The starting design is an antibody Fv against an ACT domain-containing protein. Its heavy chain (HC) lies across an acidic helical face and a neighbouring loop, while its light chain (LC) runs along the target's C-terminal tail.

Target sequence: MKFRLTIDIDELNYAQAIRAILPFVKKEDIPLPEMVLSAAESPGVLENFLKFIPREKQDELILKTFDKNKVRIIAKAHRTAAKYGVDMKISDVSLEERTDDVIVY

Starting Fv: VH: EVKLVESGGGLVQPGGSLTLSCATSGFSVKLRNMYWVRQTPEKRLEWVAYIRRGKGNKYYSDAVKGRFTISRDNAKNTLFLQMSRLKSEDTAVYYCARTRGSPLRYWGQGTSVTVSS VL: DVVMTQTPLSLPVSLGDQASISCRSSQSLLNSRGNNLLHWYLQKPGQSPKLLIYKASNRASGVPDRFSGSGSGTDFTLKISRVEAEDLGVYFCSQNIQTPRVTFGGGTKLEIK

Structure prediction before any mutation:
Amino acid sequence: MKFRLTIDIDELNYAQAIRAILPFVKKEDIPLPEMVLSAAESPGVLENFLKFIPREKQDELILKTFDKNKVRIIAKAHRTAAKYGVDMKISDVSLEERTDDVIVY
Amino acid sequence: EVKLVESGGGLVQPGGSLTLSCATSGFSVKLRNMYWVRQTPEKRLEWVAYIRRGKGNKYYSDAVKGRFTISRDNAKNTLFLQMSRLKSEDTAVYYCARTRGSPLRYWGQGTSVTVSS
Amino acid sequence: DVVMTQTPLSLPVSLGDQASISCRSSQSLLNSRGNNLLHWYLQKPGQSPKLLIYKASNRASGVPDRFSGSGSGTDFTLKISRVEAEDLGVYFCSQNIQTPRVTFGGGTKLEIK
């Protein structure tokens, strides 16, 4: 049997999410200025930068960053599952804006 | 800034074909659910087609199913509507649109399609 | 399909008047998360529709506070407390309780007496 897991996230802190993936990704795969990325570990740097760009661009940044780094995210998920003794093959992950409607397939 | 620009409308004979384009900017068309909606000469708004983000599952209204095809070119950031076997009732202004949250938040200016002999 | 019925079809007003537009749906638009998936759009002459109110009562960015939405389930109302010239045009309600199926009301033309 094949499975689909869906996770609903009500709030996501974009600065924390970007900071958490920095050790696992190439900086070129994050659409932010290199100066901002180089200082991203300092408290407030990412947060301050994000405040000055429109929310639509912040949303696009998160979606693009996730999409460009899917392979590394899947690899991390496999490593985490292995720590709990679970052998699985993940074919895809995706992040999308959740709407409140029901999608009819 | 999110921008949607439709093009390719015109006058077509019944039974003819036409392809509409929607040039998008300010977002990645691959990562968003996209819609075609039309406005009839009587000013009624009707959903036409939908393409889901990512793998791009496609859905159509009953009025156009089997005749119209929605597609996109992710590299060009462009949405398409291929229309075939056009009927007089397909005469409308065609809009591409994108949601934000739940509503259709962003609309293009529209492109006019007239199907007339 | 969910049928959307708007009344009135035409609403003549004087500038400064209060205006009220009704939208009724053939099915409840209240989803399992407690949101009413009913939206209001304004289409000015020669323009595409523009979002005014989403999820029954939330004003879109840049929409003046003289616009308010109310209602739940099957009955919804858009109110304009003081009509200005820029408010003239056609108002549509819309529902999307089951993506991708979107339906619209027939429209209400707000016009000067």

Numbering is sequential along each chain. Much of the interface pairs binder arginines and lysines with target carboxylates, with a small greasy contact at HC Leu31. All structures and effects here come from comparing computed models, so nothing is measured. Each variant is built on the best design so far, the parent.

## Variant 1: HC 31 and 100

The variant with HC Leu31 to Asn and HC Arg100 to Asn is likely to bind far less avidly than the parent. In the parent, Leu31 rests against target Leu63, Lys64 and Asp67, and Arg100 forms salt bridges with target Glu56 and Asp59. A short, neutral amide probably replaces neither well, but the variant cannot be placed reliably on the target, so its contacts are unknown.

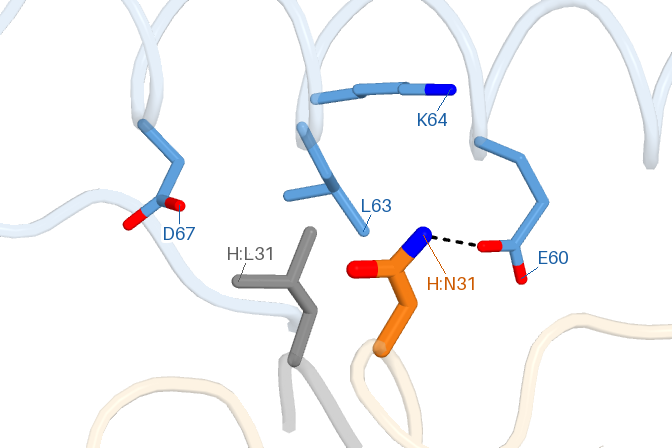
HC Leu31 to Asn, with the old side chain gray, the new one orange, and target Glu60, Leu63, Lys64 and Asp67 blue. Each close-up shows one of several predicted models, with close polar atoms joined by dashes; some don't hold up in repeat predictions, and the text doesn't count them.

## Variant 2: HC 106

If HC Tyr106 to Phe is engineered in, the target is predicted to find the Fv an essentially unchanged partner. Removing the hydroxyl costs a hydrogen bond to target Glu56, which the ring now only grazes. That bond seems dispensable, perhaps because HC arginines also engage Glu56. Tyr stays.

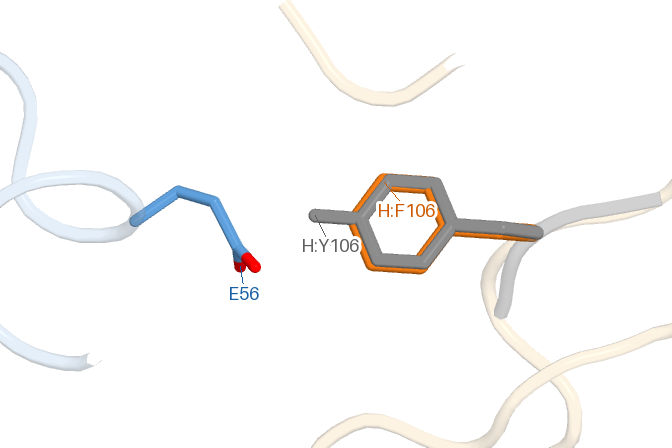
HC Tyr106 to Phe beside target Glu56.

## Variant 3: HC 53 and LC 35

The binder is altered by HC Arg53 to Gln and LC Asn35 to Thr, and its predicted grip tightens. Arg53 makes a salt bridge to target Glu96 and a hydrogen bond to target Ser94. Gln gives these up but still lies against Glu96 and hydrogen bonds to it. Thr35 drops the Asn's bond to target Asp100.

Nearby, HC Arg52, Lys55 and Tyr59 gain contact with target Tyr105, Asp92 and Val104, respectively. Better seating of CDR-H2 may be the benefit, though neither swap is tested alone. Both carry forward.

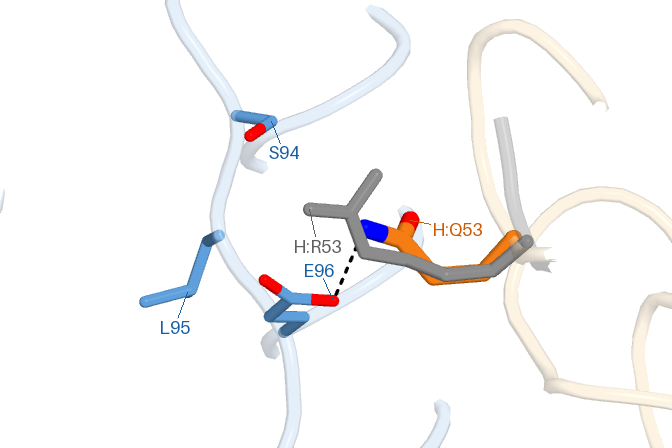
HC Arg53 to Gln with target Ser94, Leu95 and Glu96.

## Variant 4: HC 28, LC 37 and 99

With HC Ser28 to Lys, LC Leu37 to Tyr and LC Thr99 to Asp, modelled binding underperforms the parent. Lys28 keeps the backbone bond to target Glu60 and reaches target Lys64, but loses the serine's side-chain bond. Tyr37 adds hydrogen bonds to target Asp100 and the backbone of target Thr99.

LC Thr99 hydrogen bonds to target Asp101 and pairs backbones with target Val102. Asp loses both and sets negative charge against Asp101, making it a plausible culprit. The swaps are dropped.

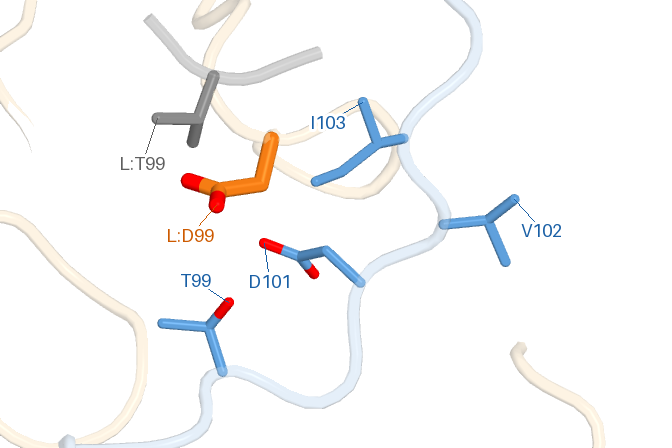
LC Thr99 to Asp with target Thr99, Asp101, Val102 and Ile103.

## Variant 5: HC 105

For HC Arg105 to Gln, the affinity prediction shows no real departure from the parent. Neither side chain holds a lasting contact with the target, which suggests that positive charge without a partner adds little, even near an acidic surface. The parent stands.

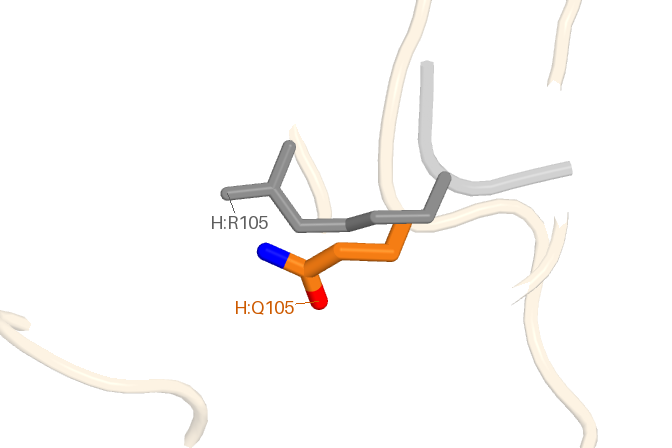
HC Arg105 to Gln, with no target residue near enough to draw.

## Variant 6: HC 31 and LC 99

The HC Leu31 to Met, LC Thr99 to Ile variant is expected to bind less avidly than the parent. Met still meets target Leu63 and Asp67 but misses Lys64. Ile lies against target Asp101 and Ile103 with no hydroxyl to bond to Asp101, and its backbone pairs with target Val104 instead of Val102. Either a poorer fit on the helix or the altered hold on the tail could be responsible.

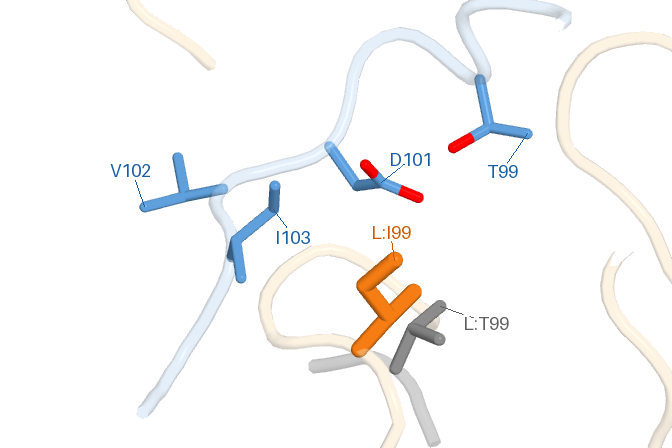
LC Thr99 to Ile with target Thr99, Asp101, Val102 and Ile103.

## Variant 7: HC 101

Put in HC Gly101 to Asp, and the target is expected to find much the same partner. The backbone hydrogen bond to target Glu97 survives, while the new carboxylate sits near the like-charged target Asp100. There is apparently room for a side chain here, but this one is not kept.

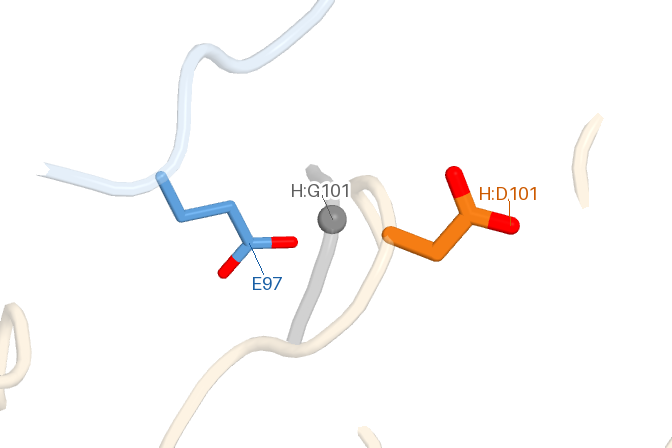
HC Gly101 to Asp beside target Glu97.

## Variant 8: HC 27, 28 and 30

CDR-H1 is altered by HC Phe27 to Met, Ser28 to Ala and Lys30 to Arg, loosening the modelled grip. Met27, like Phe, only brushes the target, and Arg30 preserves the salt bridge to target Asp67. Ala28 keeps the backbone bond to target Glu60 but loses the side-chain one. Farther off, HC Arg52 and Tyr59 lose contacts with the tail, so the cost can't be pinned on any single swap.

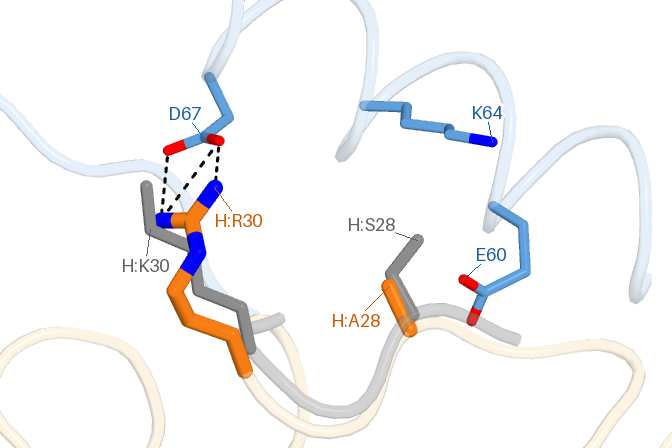
HC Ser28 to Ala and Lys30 to Arg with target Glu60, Lys64 and Asp67.

## Variant 9: HC 31 and LC 98

Combining HC Leu31 to Trp with LC Gln98 to Val gives predicted binding that falls short of the parent's. Trp contacts target Leu63 and Asp67 but not Lys64, just as Met does. LC position 98 only skims the tail before and after. This hints that leucine's shape matters more than hydrophobic bulk, although the LC swap may contribute.

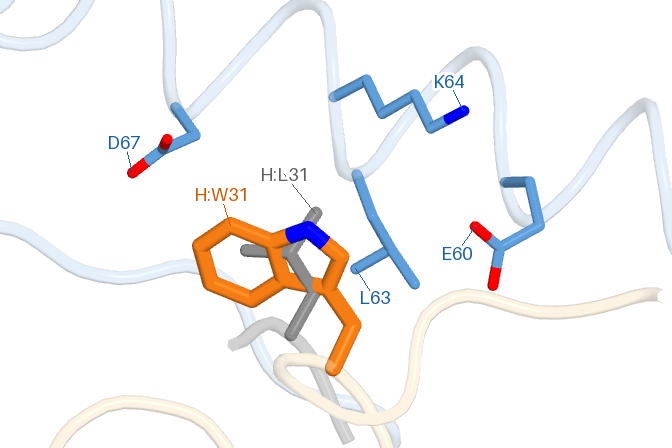
HC Leu31 to Trp with target Glu60, Leu63, Lys64 and Asp67.

## Variant 10: HC 26, 27 and 31

For HC Gly26 to Leu, Phe27 to Lys and Leu31 to Ala, predicted affinity shows a steep decline from the parent. No trustworthy bound arrangement emerges. Ala is probably too short to cover Leu31's patch on the helix. Gly26 and Phe27 hardly reach the target, but glycines and aromatics often set a loop's shape, so CDR-H1 itself may be disturbed.

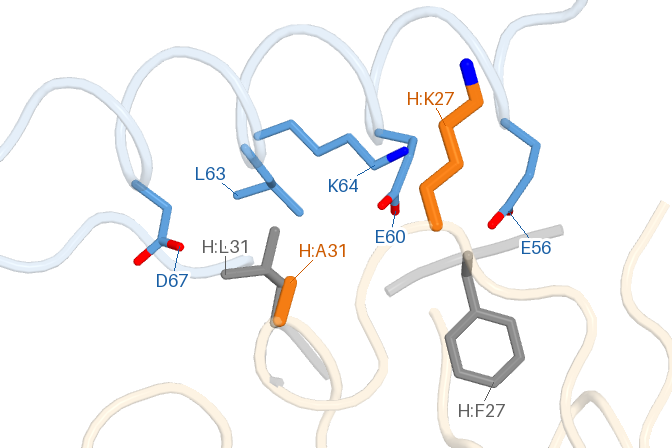
HC Leu31 to Ala and Phe27 to Lys, overlaid on the parent's pose, with target Glu56, Glu60, Leu63, Lys64 and Asp67.

## Variant 11: HC 54, 55 and 100

The variant with HC Gly54 to Asn, Lys55 to Asn and Arg100 to Tyr is predicted to bind more avidly than the parent. Where Gly54 has no regular contact, Asn leans on target Ser94 and hydrogen bonds to target Glu96. Asn55 gives up the lysine's contact with target Asp92. Tyr100 loses the arginine's salt bridges but serves the same target residues, lying against Glu56 and hydrogen bonding to Asp59.

Elsewhere, HC Ser28 loses its side-chain bond to target Glu60, and HC Arg32 its bridge to Glu56. Well-placed neutral donors may suit these carboxylates because they cost less to desolvate than charges do. The credit belongs to the set, which becomes the parent.

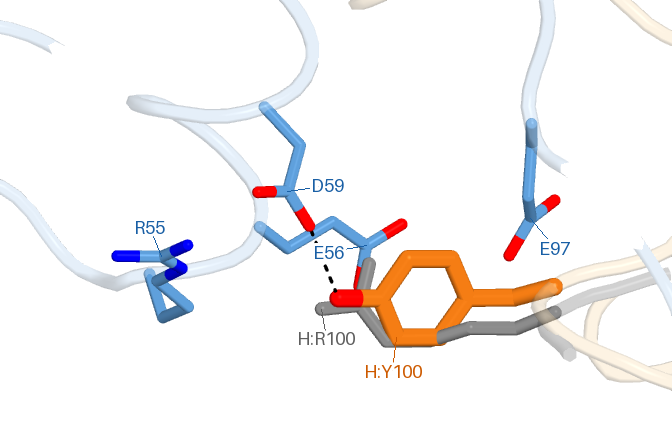
HC Arg100 to Tyr with target Arg55, Glu56, Asp59 and Glu97.

## Variant 12: HC 30 and 52

If HC Lys30 to Ser and Arg52 to Tyr are introduced, the target is expected to find a far looser partner. Ser30 no longer reaches target Asp67, and Tyr52 offers target Glu96 a hydrogen bond and packing in place of an ion pair. Losing salt bridges on both the helix and the loop likely outweighs any relief from removing Lys30's charge near target Lys70.

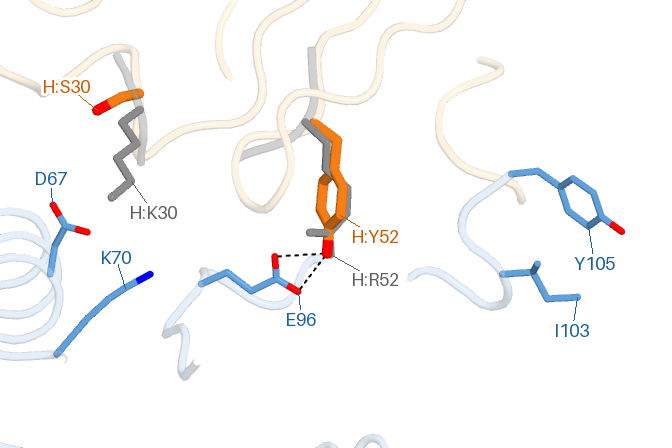
HC Arg52 to Tyr and Lys30 to Ser with target Asp67, Lys70, Glu96, Ile103 and Tyr105.

## Variant 13: LC 55

The binder is altered by LC Lys55 to Ile, and its computed grip stays about as it was. The salt bridge to target Asp100 disappears, as does LC Leu37's contact with that residue. This ion pair seems to be worth little, perhaps because water competes well at the tail. Lys is retained.

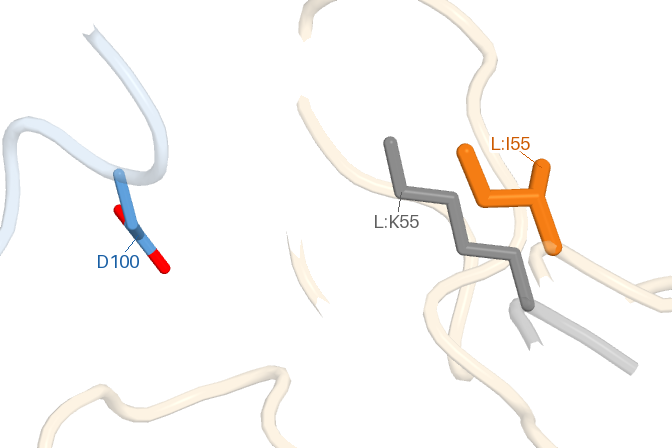
LC Lys55 to Ile beside target Asp100.

## Variant 14: HC 101

In predicted binding, the HC Gly101 to Glu variant outperforms the parent. Gly and Glu make the same backbone hydrogen bond to target Glu97, and no new contact appears, so the contacts don't explain the gain. The swap carries forward.

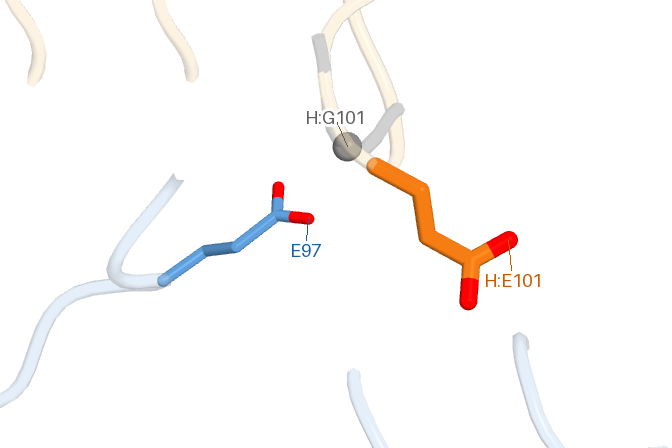
HC Gly101 to Glu beside target Glu97.

## Variant 15: HC 101 and 106

For HC Glu101 to Asp with Tyr106 to Lys, computed affinity shows no clear departure from the parent. Asp keeps the backbone bond to target Glu97, though its charge now lies close to that residue's. Lys106 loses the tyrosine's hold on target Glu56, again suggesting that this contact is optional. HC Arg98 gains a salt bridge to target Glu60, which may offset contacts lost by HC Ser28 and Leu31. Neither swap is kept.

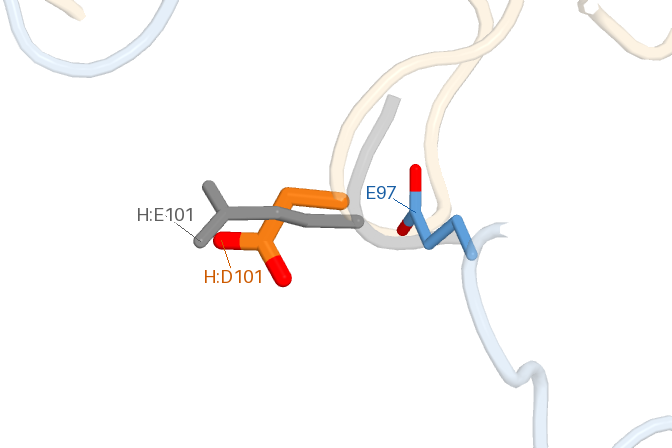
HC Glu101 to Asp beside target Glu97.

## Variant 16: HC 34 and 101

The HC Met34 to Leu, Glu101 to Asp variant is likely to bind about as well as the parent. Position 34 has no persistent target contact either way. Asp again holds the backbone bond while sitting near the charge of target Glu97, with no evident net cost in this combination. The parent is unchanged.

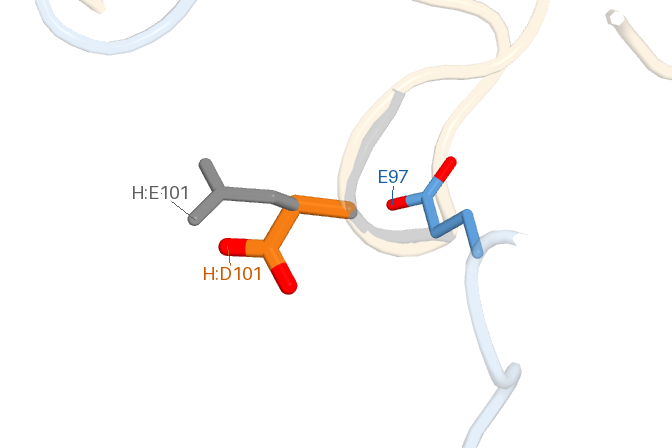
HC Glu101 to Asp, shown with target Glu97.

## The resulting design

The best design is variant 14, predicted to bind far better than the start. It carries HC Arg53 to Gln, Gly54 to Asn, Lys55 to Asn, Arg100 to Tyr and Gly101 to Glu, plus LC Asn35 to Thr.

Final Fv: VH: EVKLVESGGGLVQPGGSLTLSCATSGFSVKLRNMYWVRQTPEKRLEWVAYIRQNNGNKYYSDAVKGRFTISRDNAKNTLFLQMSRLKSEDTAVYYCARTYESPLRYWGQGTSVTVSS VL: DVVMTQTPLSLPVSLGDQASISCRSSQSLLNSRGTNLLHWYLQKPGQSPKLLIYKASNRASGVPDRFSGSGSGTDFTLKISRVEAEDLGVYFCSQNIQTPRVTFGGGTKLEIK

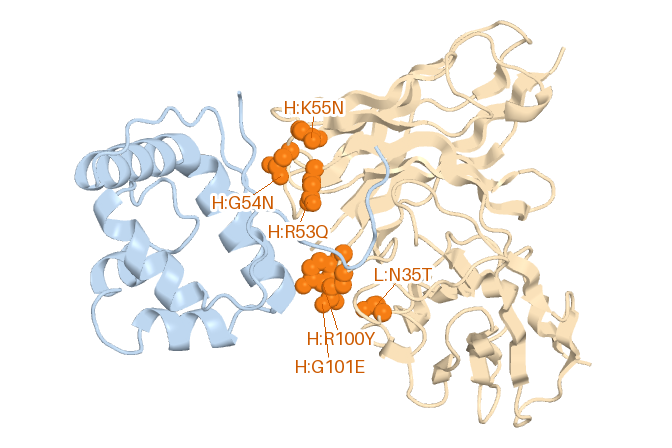
The whole final complex, with the target pale blue, the binder pale orange and side chains that differ from the start as orange spheres.

The predictions favor an interface carried mainly by the HC. On the helix, they favor Leu at HC 31 against target Leu63, Lys64 and Asp67. Every variant replacing it fares worse, though always alongside other swaps. They also favor positive side chains at HC 30 and 52, facing target Asp67 and Glu96. HC Arg32 and Arg98 form salt bridges too, but are never varied.

Around those charges, the favored combinations use neutral hydrogen-bond donors: HC Gln53 and Asn54 at target Glu96 and its neighbours, and HC Tyr100 at target Glu56 and Asp59. HC 101 holds target Glu97 through its backbone, and Glu is preferred to Gly there, with Asp not clearly separated from either. HC 105, HC 106 and LC 55 tolerate the swaps tried.

The models argue against reshaping CDR-H1, removing the charges at HC 30 and 52 together, and, more tentatively, replacing LC Thr99 with an acidic or purely greasy side chain beside target Asp101.